A protein surface that mixes hydrocarbon with charge poses an awkward chemical problem: a binder must cover the greasy parts without stripping water from charged groups and leaving them unpartnered. Here that surface belongs to an Ada DNA repair metal-binding domain-containing protein from Bacteroidota, possibly a single domain of it, and the binder is an antibody Fv.

Target sequence: MIYHAALGKGFAASRRLKQLIDQDKIQLAGNRKLRIYGTFDCFSGKRMKKENRVFFVSEKEAIESGYRCCKHCWCKTQRAR

Starting antibody: VH: QVQLQQSGPELVRPGASVKISCKASGYTSTNIQFNWVKQRPGQGLEWIGWITTNNGVTKYNEKFKGKATLTVDKSSSTAFMQLSSLTSEDSAVYFCATRDLYGLVYWGQGTTVTVSS VL: DIVMTQAAFSNPVTLGTSASISCRSSKSLEELWGRFNLYWYLQRPGQSPQLLIYRASKLASGVPDRFSGSGSGTDFALRISRVEAEDVGVYYCGQSIDMTLTFGTGTKLELK

Folding the sequences together gives this model.
Amino acid sequence: MIYHAALGKGFAASRRLKQLIDQDKIQLAGNRKLRIYGTFDCFSGKRMKKENRVFFVSEKEAIESGYRCCKHCWCKTQRAR
Amino acid sequence: QVQLQQSGPELVRPGASVKISCKASGYTSTNIQFNWVKQRPGQGLEWIGWITTNNGVTKYNEKFKGKATLTVDKSSSTAFMQLSSLTSEDSAVYFCATRDLYGLVYWGQGTTVTVSS
Amino acid sequence: DIVMTQAAFSNPVTLGTSASISCRSSKSLEELWGRFNLYWYLQRPGQSPQLLIYRASKLASGVPDRFSGSGSGTDFALRISRVEAEDVGVYYCGQSIDMTLTFGTGTKLELK
Repeated sequence: MIYHAALGKGFAASRRLKQLIDQDKIQLAGNRKLRIYGTFDCFSGKRMKKENRVFFVSEKEAIESGYRCCKHCWCKTQRAR
Repeated sequence: QVQLQQSGPELVRPGASVKISCKASGYTSTNIQFNWVKQRPGQGLEWIGWITTNNGVTKYNEKFKGKATLTVDKSSSTAFMQLSSLTSEDSAVYFCATRDLYGLVYWGQGTTVTVSS
Repeated sequence: DIVMTQAAFSNPVTLGTSASISCRSSKSLEELWGRFNLYWYLQRPGQSPQLLIYRASKLASGVPDRFSGSGSGTDFALRISRVEAEDVGVYYCGQSIDMTLTFGTGTKLELK
């Protein structure tokens, strides 16, 4: 799990984020306050403070971090414990 | 080896309703997003809507609101689409497809619906 | 409402040569952080559609690397190097911005 704010500020941070996305090292976004995750298209029309934004490489990582799928996204569901 | 098996062809009269199904197998997840796609003879693909199995959340193409109704049976991993007030414009092949992070990856074989007087 | 436009036919191609198919959208398909929400599907005669390309340029699992995708914003292309007989069919671009899906009008690839 990567906190968006931990990537830093300015062009260097934006380039690092772009590189991680292009390499499929970041595939999902999440809201740490709401404990929800989803695809980028699920979040495309939403505004979210950078402090609340996190990134995941996989749904498995998001679920293991205690996040639930956004109710408006497709999502591979959590398995029952 | 995910597979989507759709119900067989339907021949129906104008004004009637029809309900077709799509059963998923080979999934390890209990939440599946089923998408439905219409294709009239010689025409392109037209998205109808999707439904998720874990909570029954739907999204519809505005064109199909009132025409199509999507439901699921979570225990059997089966999605259903009901088409109401059938006209000749509803004669088409209807595909189900499931979406993951990479798009509409798995597709059913299609169900032909023929509306004839 | 996003409109996806394709030419109805590609120029006929000879086996073993390359083909290119264009797709235009009425709005930018750029997601947050610069990713493009653009997909390519092939429908062979009498078959269901098959996903070829996701995120404008990434190959779907099991798709030969003679397929490639490019483009940005509103203009996208699918390229097929060394066209084979099994590549005949209708190619659709697609998008899923805002959790709705829109398919392009389809481009039929024909052999000479």

Residues are numbered sequentially along each chain, not by an antibody convention. Every structure and every change in binding described here is a prediction, not a measurement. Each mutant is built on the best design so far, the incumbent, and its edits are kept only if it outperforms that design. The first incumbent is the starting antibody, which has no reliably modelled position on the target.

With heavy-chain Leu101Phe/light-chain Met99Leu, predicted binding comes out weaker than for the incumbent. The edits put an aromatic ring in CDR-H3 and a branched side chain in CDR-L3. Neither design docks convincingly, so there are no contacts to explain the loss or divide the blame.

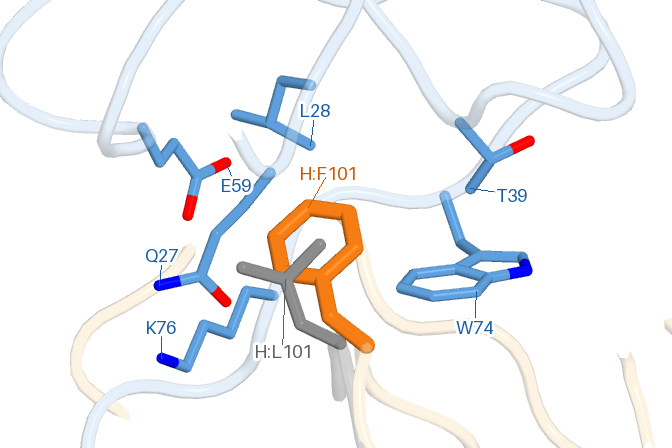
Heavy-chain Leu101Phe with target residues including Thr39, Trp74 and Lys76; in all close-ups the old side chain is gray, the new one orange and the target's residues blue. In every panel, a dashed line is a polar contact in that particular model; a bond that most other predictions lack is treated as absent in the text.

Heavy-chain Ser29Thr/light-chain Tyr54Phe is predicted to be detrimental to binding. Both edits are conservative, adding a methyl group in CDR-H1 and removing a hydroxyl from the framework. The antibody's position remains uncertain, and so does the cause.

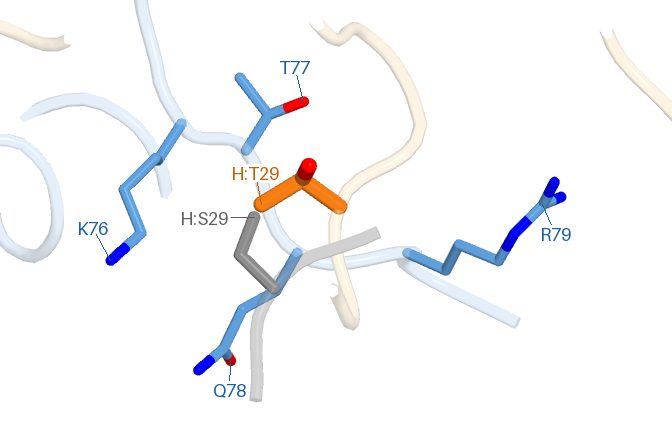
Heavy-chain Ser29Thr with target Lys76, Thr77, Gln78 and Arg79.

With light-chain Asp98Lys in place, predicted binding rises. The antibody now takes up a well-defined position, in which the new CDR-L3 lysine just grazes target Asp41. So light a touch is unlikely to be the whole explanation; removing a negative charge near the target's carboxylate may matter as much as adding a positive one. This mutant becomes the incumbent.

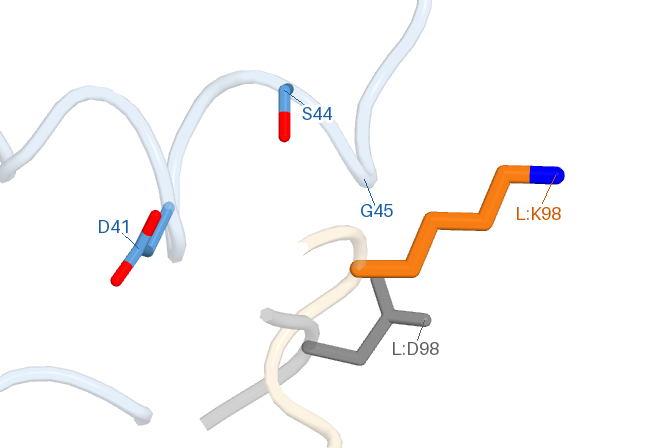
Light-chain Asp98Lys with target Asp41, Ser44 and Gly45.

The light-chain Asn37Arg mutant is judged far worse than the incumbent in computed binding. Asn37, in CDR-L1, makes no consistent contact with the target, yet arginine there leaves the complex without a dependable model. The contacts do not say why, though the longer side chain may crowd its neighbours.

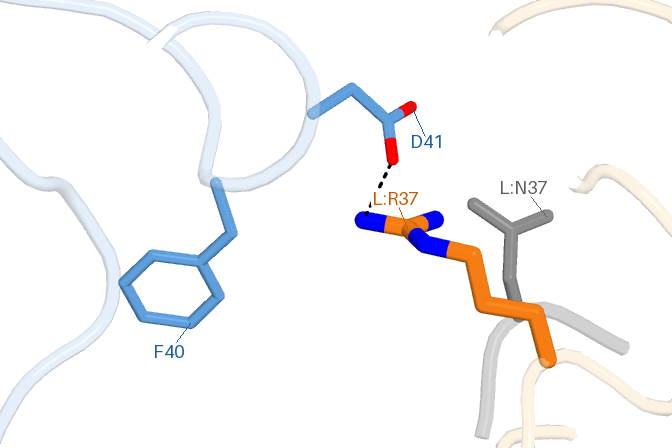
Light-chain Asn37Arg with target Phe40 and Asp41.

In the light-chain Trp33Arg mutant, the antibody's modelled hold on the target is stronger. The CDR-L1 tryptophan lies against target His4, Leu17, Ile21, Ala29, Phe40, Arg53 and Phe55. Arginine instead hydrogen-bonds to target Ser14 and rests against that residue and Lys18.

The antibody also shifts. Light-chain Leu32 moves onto target Leu17 and Ile21, and light-chain Glu31 gains a hydrogen bond to the backbone of target Asp41. Two hydrogen bonds disappear, from the light-chain Gly34 backbone to target Lys18 and from light-chain Lys58 to the target Asp22 backbone. A plausible reading is that leucine takes over part of the hydrophobic patch and lets the whole loop sit better, so a residue with many contacts can still be worth replacing. Arg33 is carried forward.

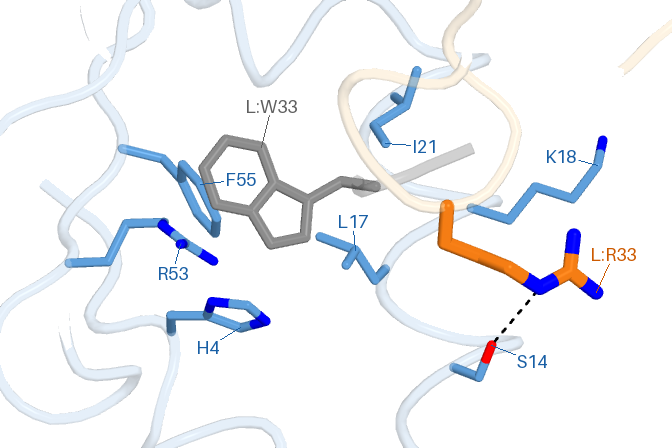
Light-chain Trp33Arg with target residues including Ser14, Leu17, Lys18, Ile21 and Phe55.

With heavy-chain Asn31Ser, predicted binding comes out much weaker than for the incumbent. The CDR-H1 asparagine only brushes target Trp74 and Cys75, but with the shorter serine no trustworthy complex forms. Such faint contacts do not account for so large a loss.

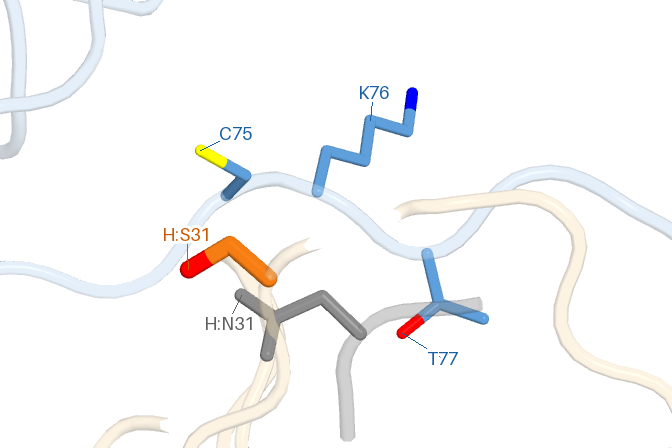
Heavy-chain Asn31Ser with target Cys75, Lys76 and Thr77.

Light-chain Arg33Gly is expected to be detrimental to binding. Arginine's hydrogen bond to target Ser14 goes, and glycine merely skims target Leu17, Lys18 and Ile21. Light-chain Leu32 trades target Ile21 for Arg53, while light-chain Lys98 loses its backbone hydrogen bond to target Ser44 and its contact with Gly45. Simply removing bulk from position 33 seems insufficient: a side chain that reaches the helix may help steady the loop.

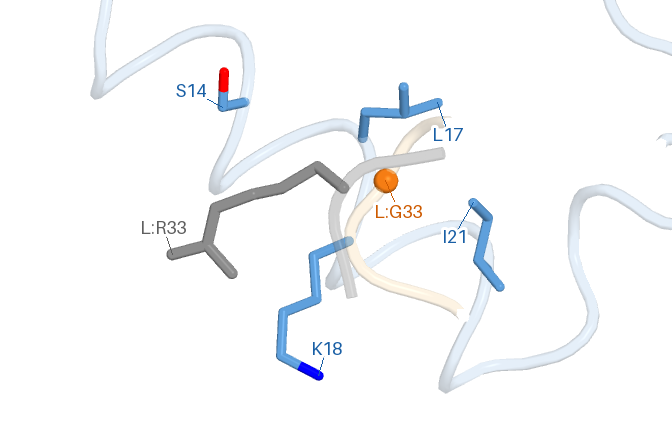
Light-chain Arg33Gly with target Ser14, Leu17, Lys18 and Ile21.

With heavy-chain Ser29Gly/light-chain Glu31Asp in place, predicted binding falls steeply. In the incumbent, the serine rests on target Lys76, while the glutamate lies against target Phe40 and hydrogen-bonds to the Asp41 backbone, despite the like charge nearby. Both edits shorten a contacting residue, and the mutant has no settled position. Either or both could be responsible.

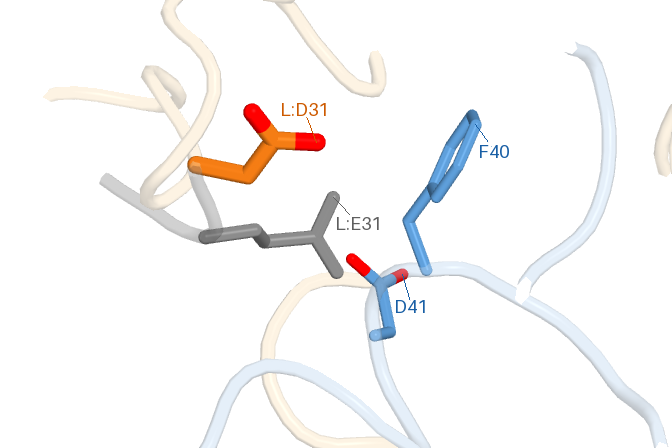
Light-chain Glu31Asp with target Phe40 and Asp41.

The light-chain Leu32Pro mutant is judged far worse in computed binding. Leu32 nestles among target Leu17, Ile21, Phe40 and Phe55, a good match of hydrocarbon to hydrocarbon. Proline has less reach and constrains the CDR-L1 backbone, either of which could explain why the antibody no longer docks reliably.

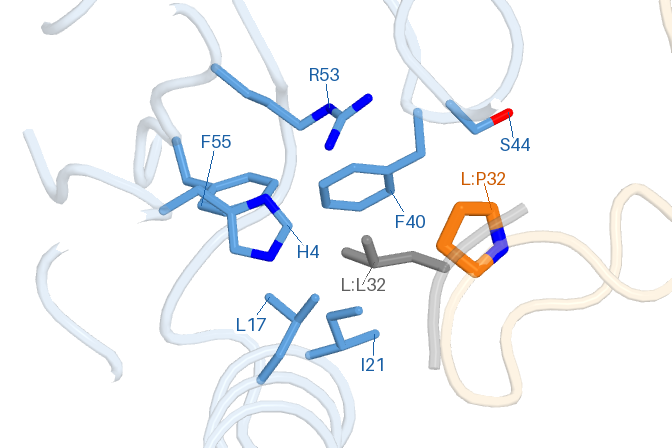
Light-chain Leu32Pro with target residues including Leu17, Ile21, Phe40 and Phe55.

In the light-chain Glu31Met mutant, the modelled hold on the target is much weaker. Methionine removes the like charge beside target Asp41 and could in principle still cover Phe40, but it cannot replace the carboxylate's hydrogen bond to the Asp41 backbone. No credible complex remains, suggesting that this bond is worth more than the repulsion costs.

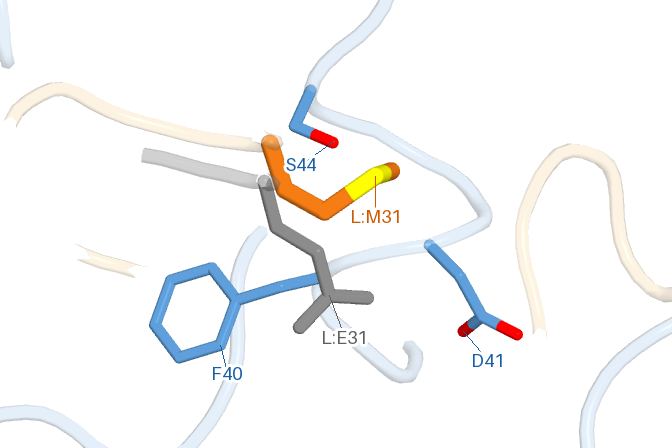
Light-chain Glu31Met with target Phe40, Asp41 and Ser44.

With light-chain Ser96Asp, predicted binding comes out far weaker than for the incumbent. The CDR-L3 serine hydrogen-bonds to target Asp41. Aspartate would replace that hydrogen-bond donor with a second carboxylate, and the resulting repulsion probably explains why the docking becomes uncertain.

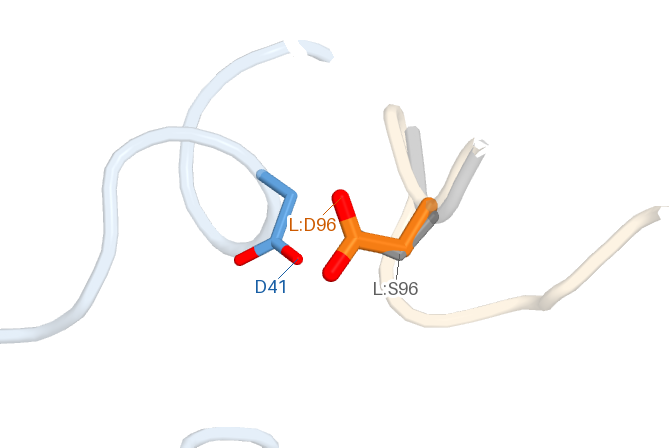
Light-chain Ser96Asp, laid onto the earlier design's pose, with target Asp41.

Heavy-chain Val57His/light-chain Leu32Gly is predicted to be highly detrimental to binding. The CDR-H2 valine has only glancing contact with target Lys71 and His72, whereas the leucine occupies the hydrophobic patch. The mutant cannot be placed with confidence. Emptying that patch is the likelier cause, in keeping with the proline result, but the histidine's effect cannot be separated.

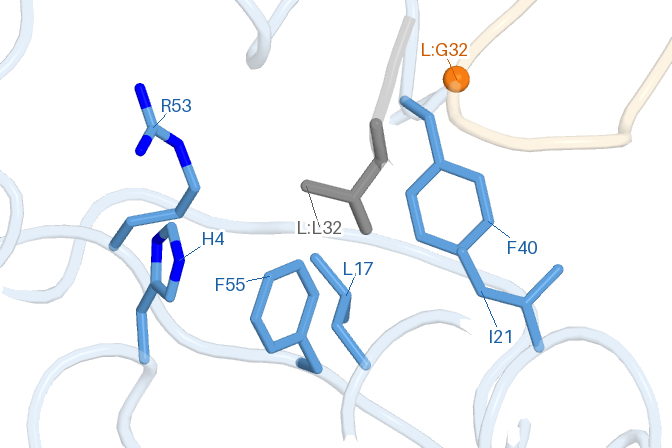
Light-chain Leu32Gly with target residues including Leu17, Ile21, Phe40 and Phe55.

With heavy-chain Thr28Ile in place, predicted binding falls sharply. This CDR-H1 threonine has no lasting contact with the target, yet exchanging its hydroxyl for hydrocarbon leaves the antibody without a clear position. The contacts offer no explanation.

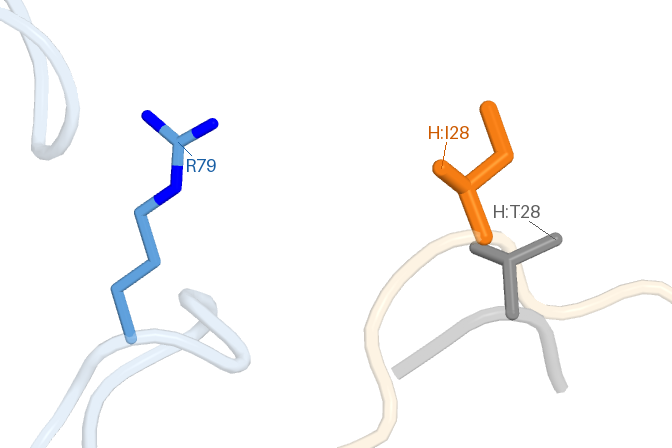
Heavy-chain Thr28Ile with target Arg79.

The heavy-chain Thr30Leu/light-chain Arg55Ile mutant is judged far worse in computed binding. The CDR-H1 threonine scarcely meets target Thr77, but the CDR-L2 arginine forms a salt bridge with target Asp24, which isoleucine cannot do. Losing that pair may be why no convincing complex forms, although neither edit is tested alone.

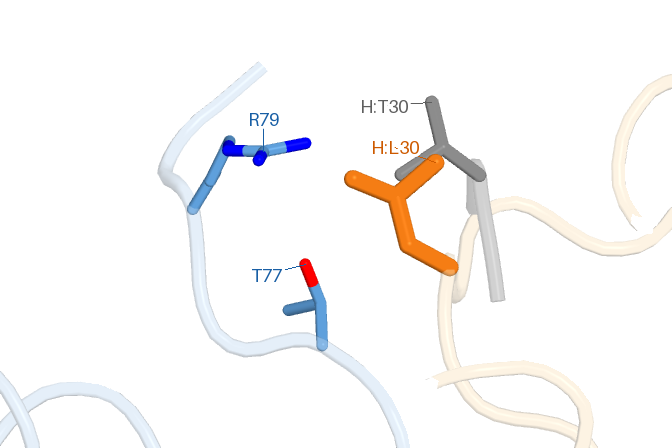
Heavy-chain Thr30Leu with target Thr77 and Arg79.

In the light-chain Ser96Glu mutant, the modelled hold on the target is far weaker. Serine's hydrogen bond to target Asp41 again gives way to an acid, and again the docking is unreliable. Since a longer side chain is no remedy, the shared negative charge is the probable trouble, though both acids are also larger than serine.

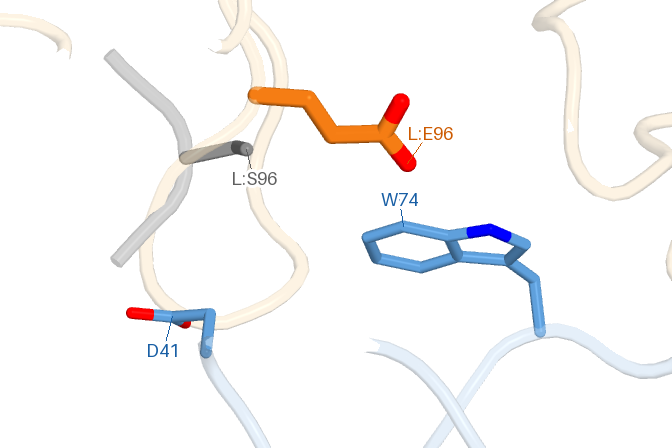
Light-chain Ser96Glu with target Asp41 and Trp74.

With heavy-chain Ser29Phe/light-chain Arg33His, predicted binding comes out stronger than for the incumbent. Phenylalanine lies against target Lys76, as serine does, but offers more surface to the lysine's hydrocarbon stem. Histidine stays in touch with target Ser14 while giving up arginine's hydrogen bond and its contact with Lys18. Heavy-chain Trp50 also leaves target His72, and light-chain Lys98 loses its backbone hydrogen bond to target Ser44.

The contacts alone therefore do not explain the gain. Better coverage of target Lys76 or less positive charge beside Lys18 might contribute, but neither edit can be given the credit. Both pass into the new incumbent.

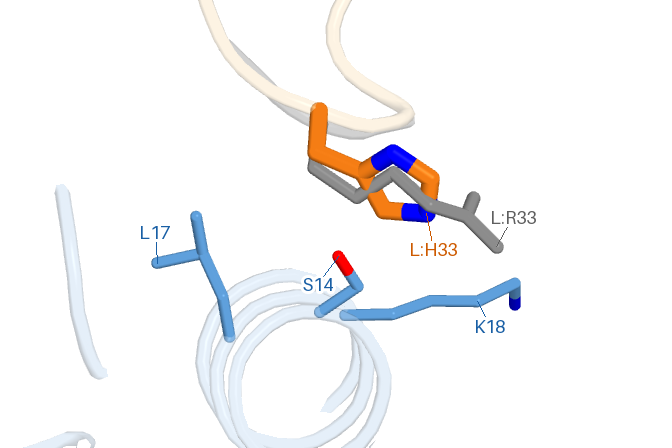
Light-chain Arg33His with target Ser14, Leu17 and Lys18.

Heavy-chain Thr52Leu is expected to be beneficial for binding. The CDR-H2 threonine makes no regular contact, whereas leucine reaches target Trp74. Heavy-chain Phe29 now meets that tryptophan too, and a backbone hydrogen bond to it is gained at heavy-chain Asn31 while one is lost at heavy-chain Arg99. Enclosing the indole ring in more nonpolar surface is the likely benefit. Leu52 is kept.

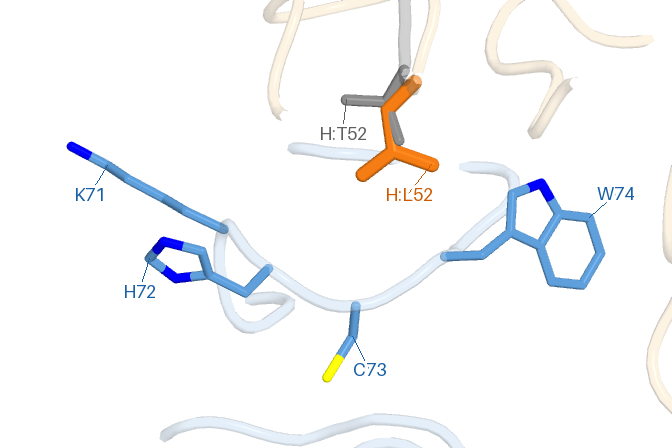
Heavy-chain Thr52Leu with target Lys71, His72, Cys73 and Trp74.

With heavy-chain Arg99Met in place, predicted binding falls a long way. This CDR-H3 arginine both forms a salt bridge with target Asp41 and lies against Trp74. Methionine could mimic its hydrocarbon portion but not its charge, so the missing salt bridge is the probable reason the complex loses its definition.

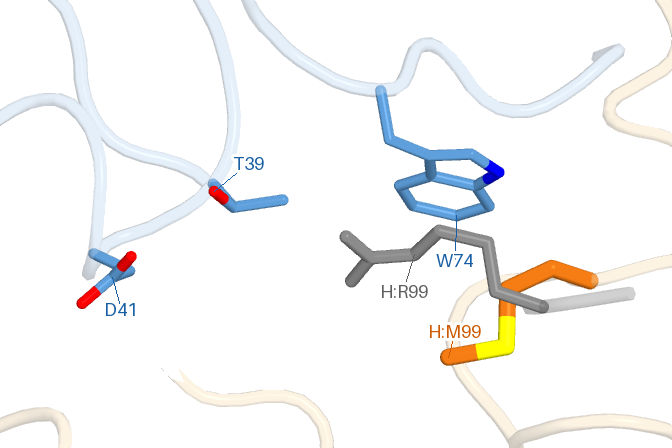
Heavy-chain Arg99Met with target Thr39, Asp41 and Trp74.

The best design overall carries heavy-chain Ser29Phe/Thr52Leu and light-chain Trp33His/Asp98Lys. It has a confidently modelled interface and is predicted to bind far better than the starting antibody.

Final antibody: VH: QVQLQQSGPELVRPGASVKISCKASGYTFTNIQFNWVKQRPGQGLEWIGWILTNNGVTKYNEKFKGKATLTVDKSSSTAFMQLSSLTSEDSAVYFCATRDLYGLVYWGQGTTVTVSS VL: DIVMTQAAFSNPVTLGTSASISCRSSKSLEELHGRFNLYWYLQRPGQSPQLLIYRASKLASGVPDRFSGSGSGTDFALRISRVEAEDVGVYYCGQSIKMTLTFGTGTKLELK

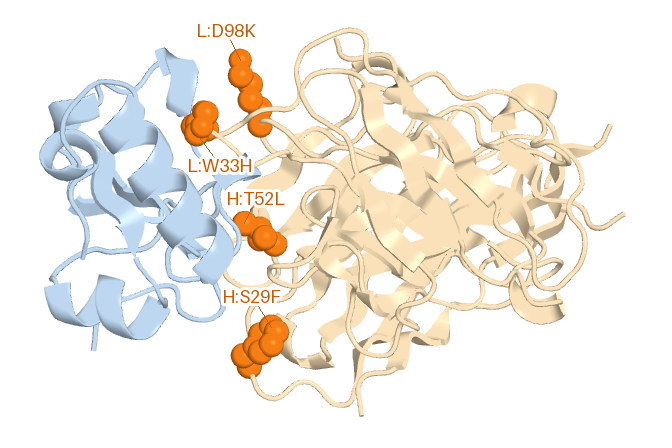
The whole final complex, with the target pale blue, the antibody pale orange and the side chains that differ from the start as orange spheres.

The predictions favor a binder that engages three features of this target. The first is Asp41, which suits hydrogen-bond donors and positive charge: an arginine at heavy-chain 99, a serine at light-chain 96, and lysine over aspartate at light-chain 98. Light-chain Lys98 and Met99 also make backbone-to-backbone hydrogen bonds with it. Acids at light-chain 96 and 98 are best avoided, but light-chain Glu31, which bonds to the Asp41 backbone, is worth keeping.

The second is the hydrophobic patch of target Leu17, Ile21, Phe40 and Phe55. It favors leucine at light-chain 32, with light-chain Arg35 alongside. The neighbouring position 33 does better with a polar side chain reaching target Ser14 than with tryptophan or glycine, and light-chain Arg55 adds a nearby salt bridge to target Asp24.

The third is target Trp74, which favors a largely nonpolar enclosure, supplied here by heavy-chain Phe29, Gln33, Leu52, Arg99 and Leu101, with heavy-chain Asn31 hydrogen-bonding at its edge. Beyond these features, the predictions warn against trading salt bridges for hydrocarbon, shrinking light-chain Leu32, or assuming that a residue with little contact, such as heavy-chain Thr28 or light-chain Asn37, is free to change.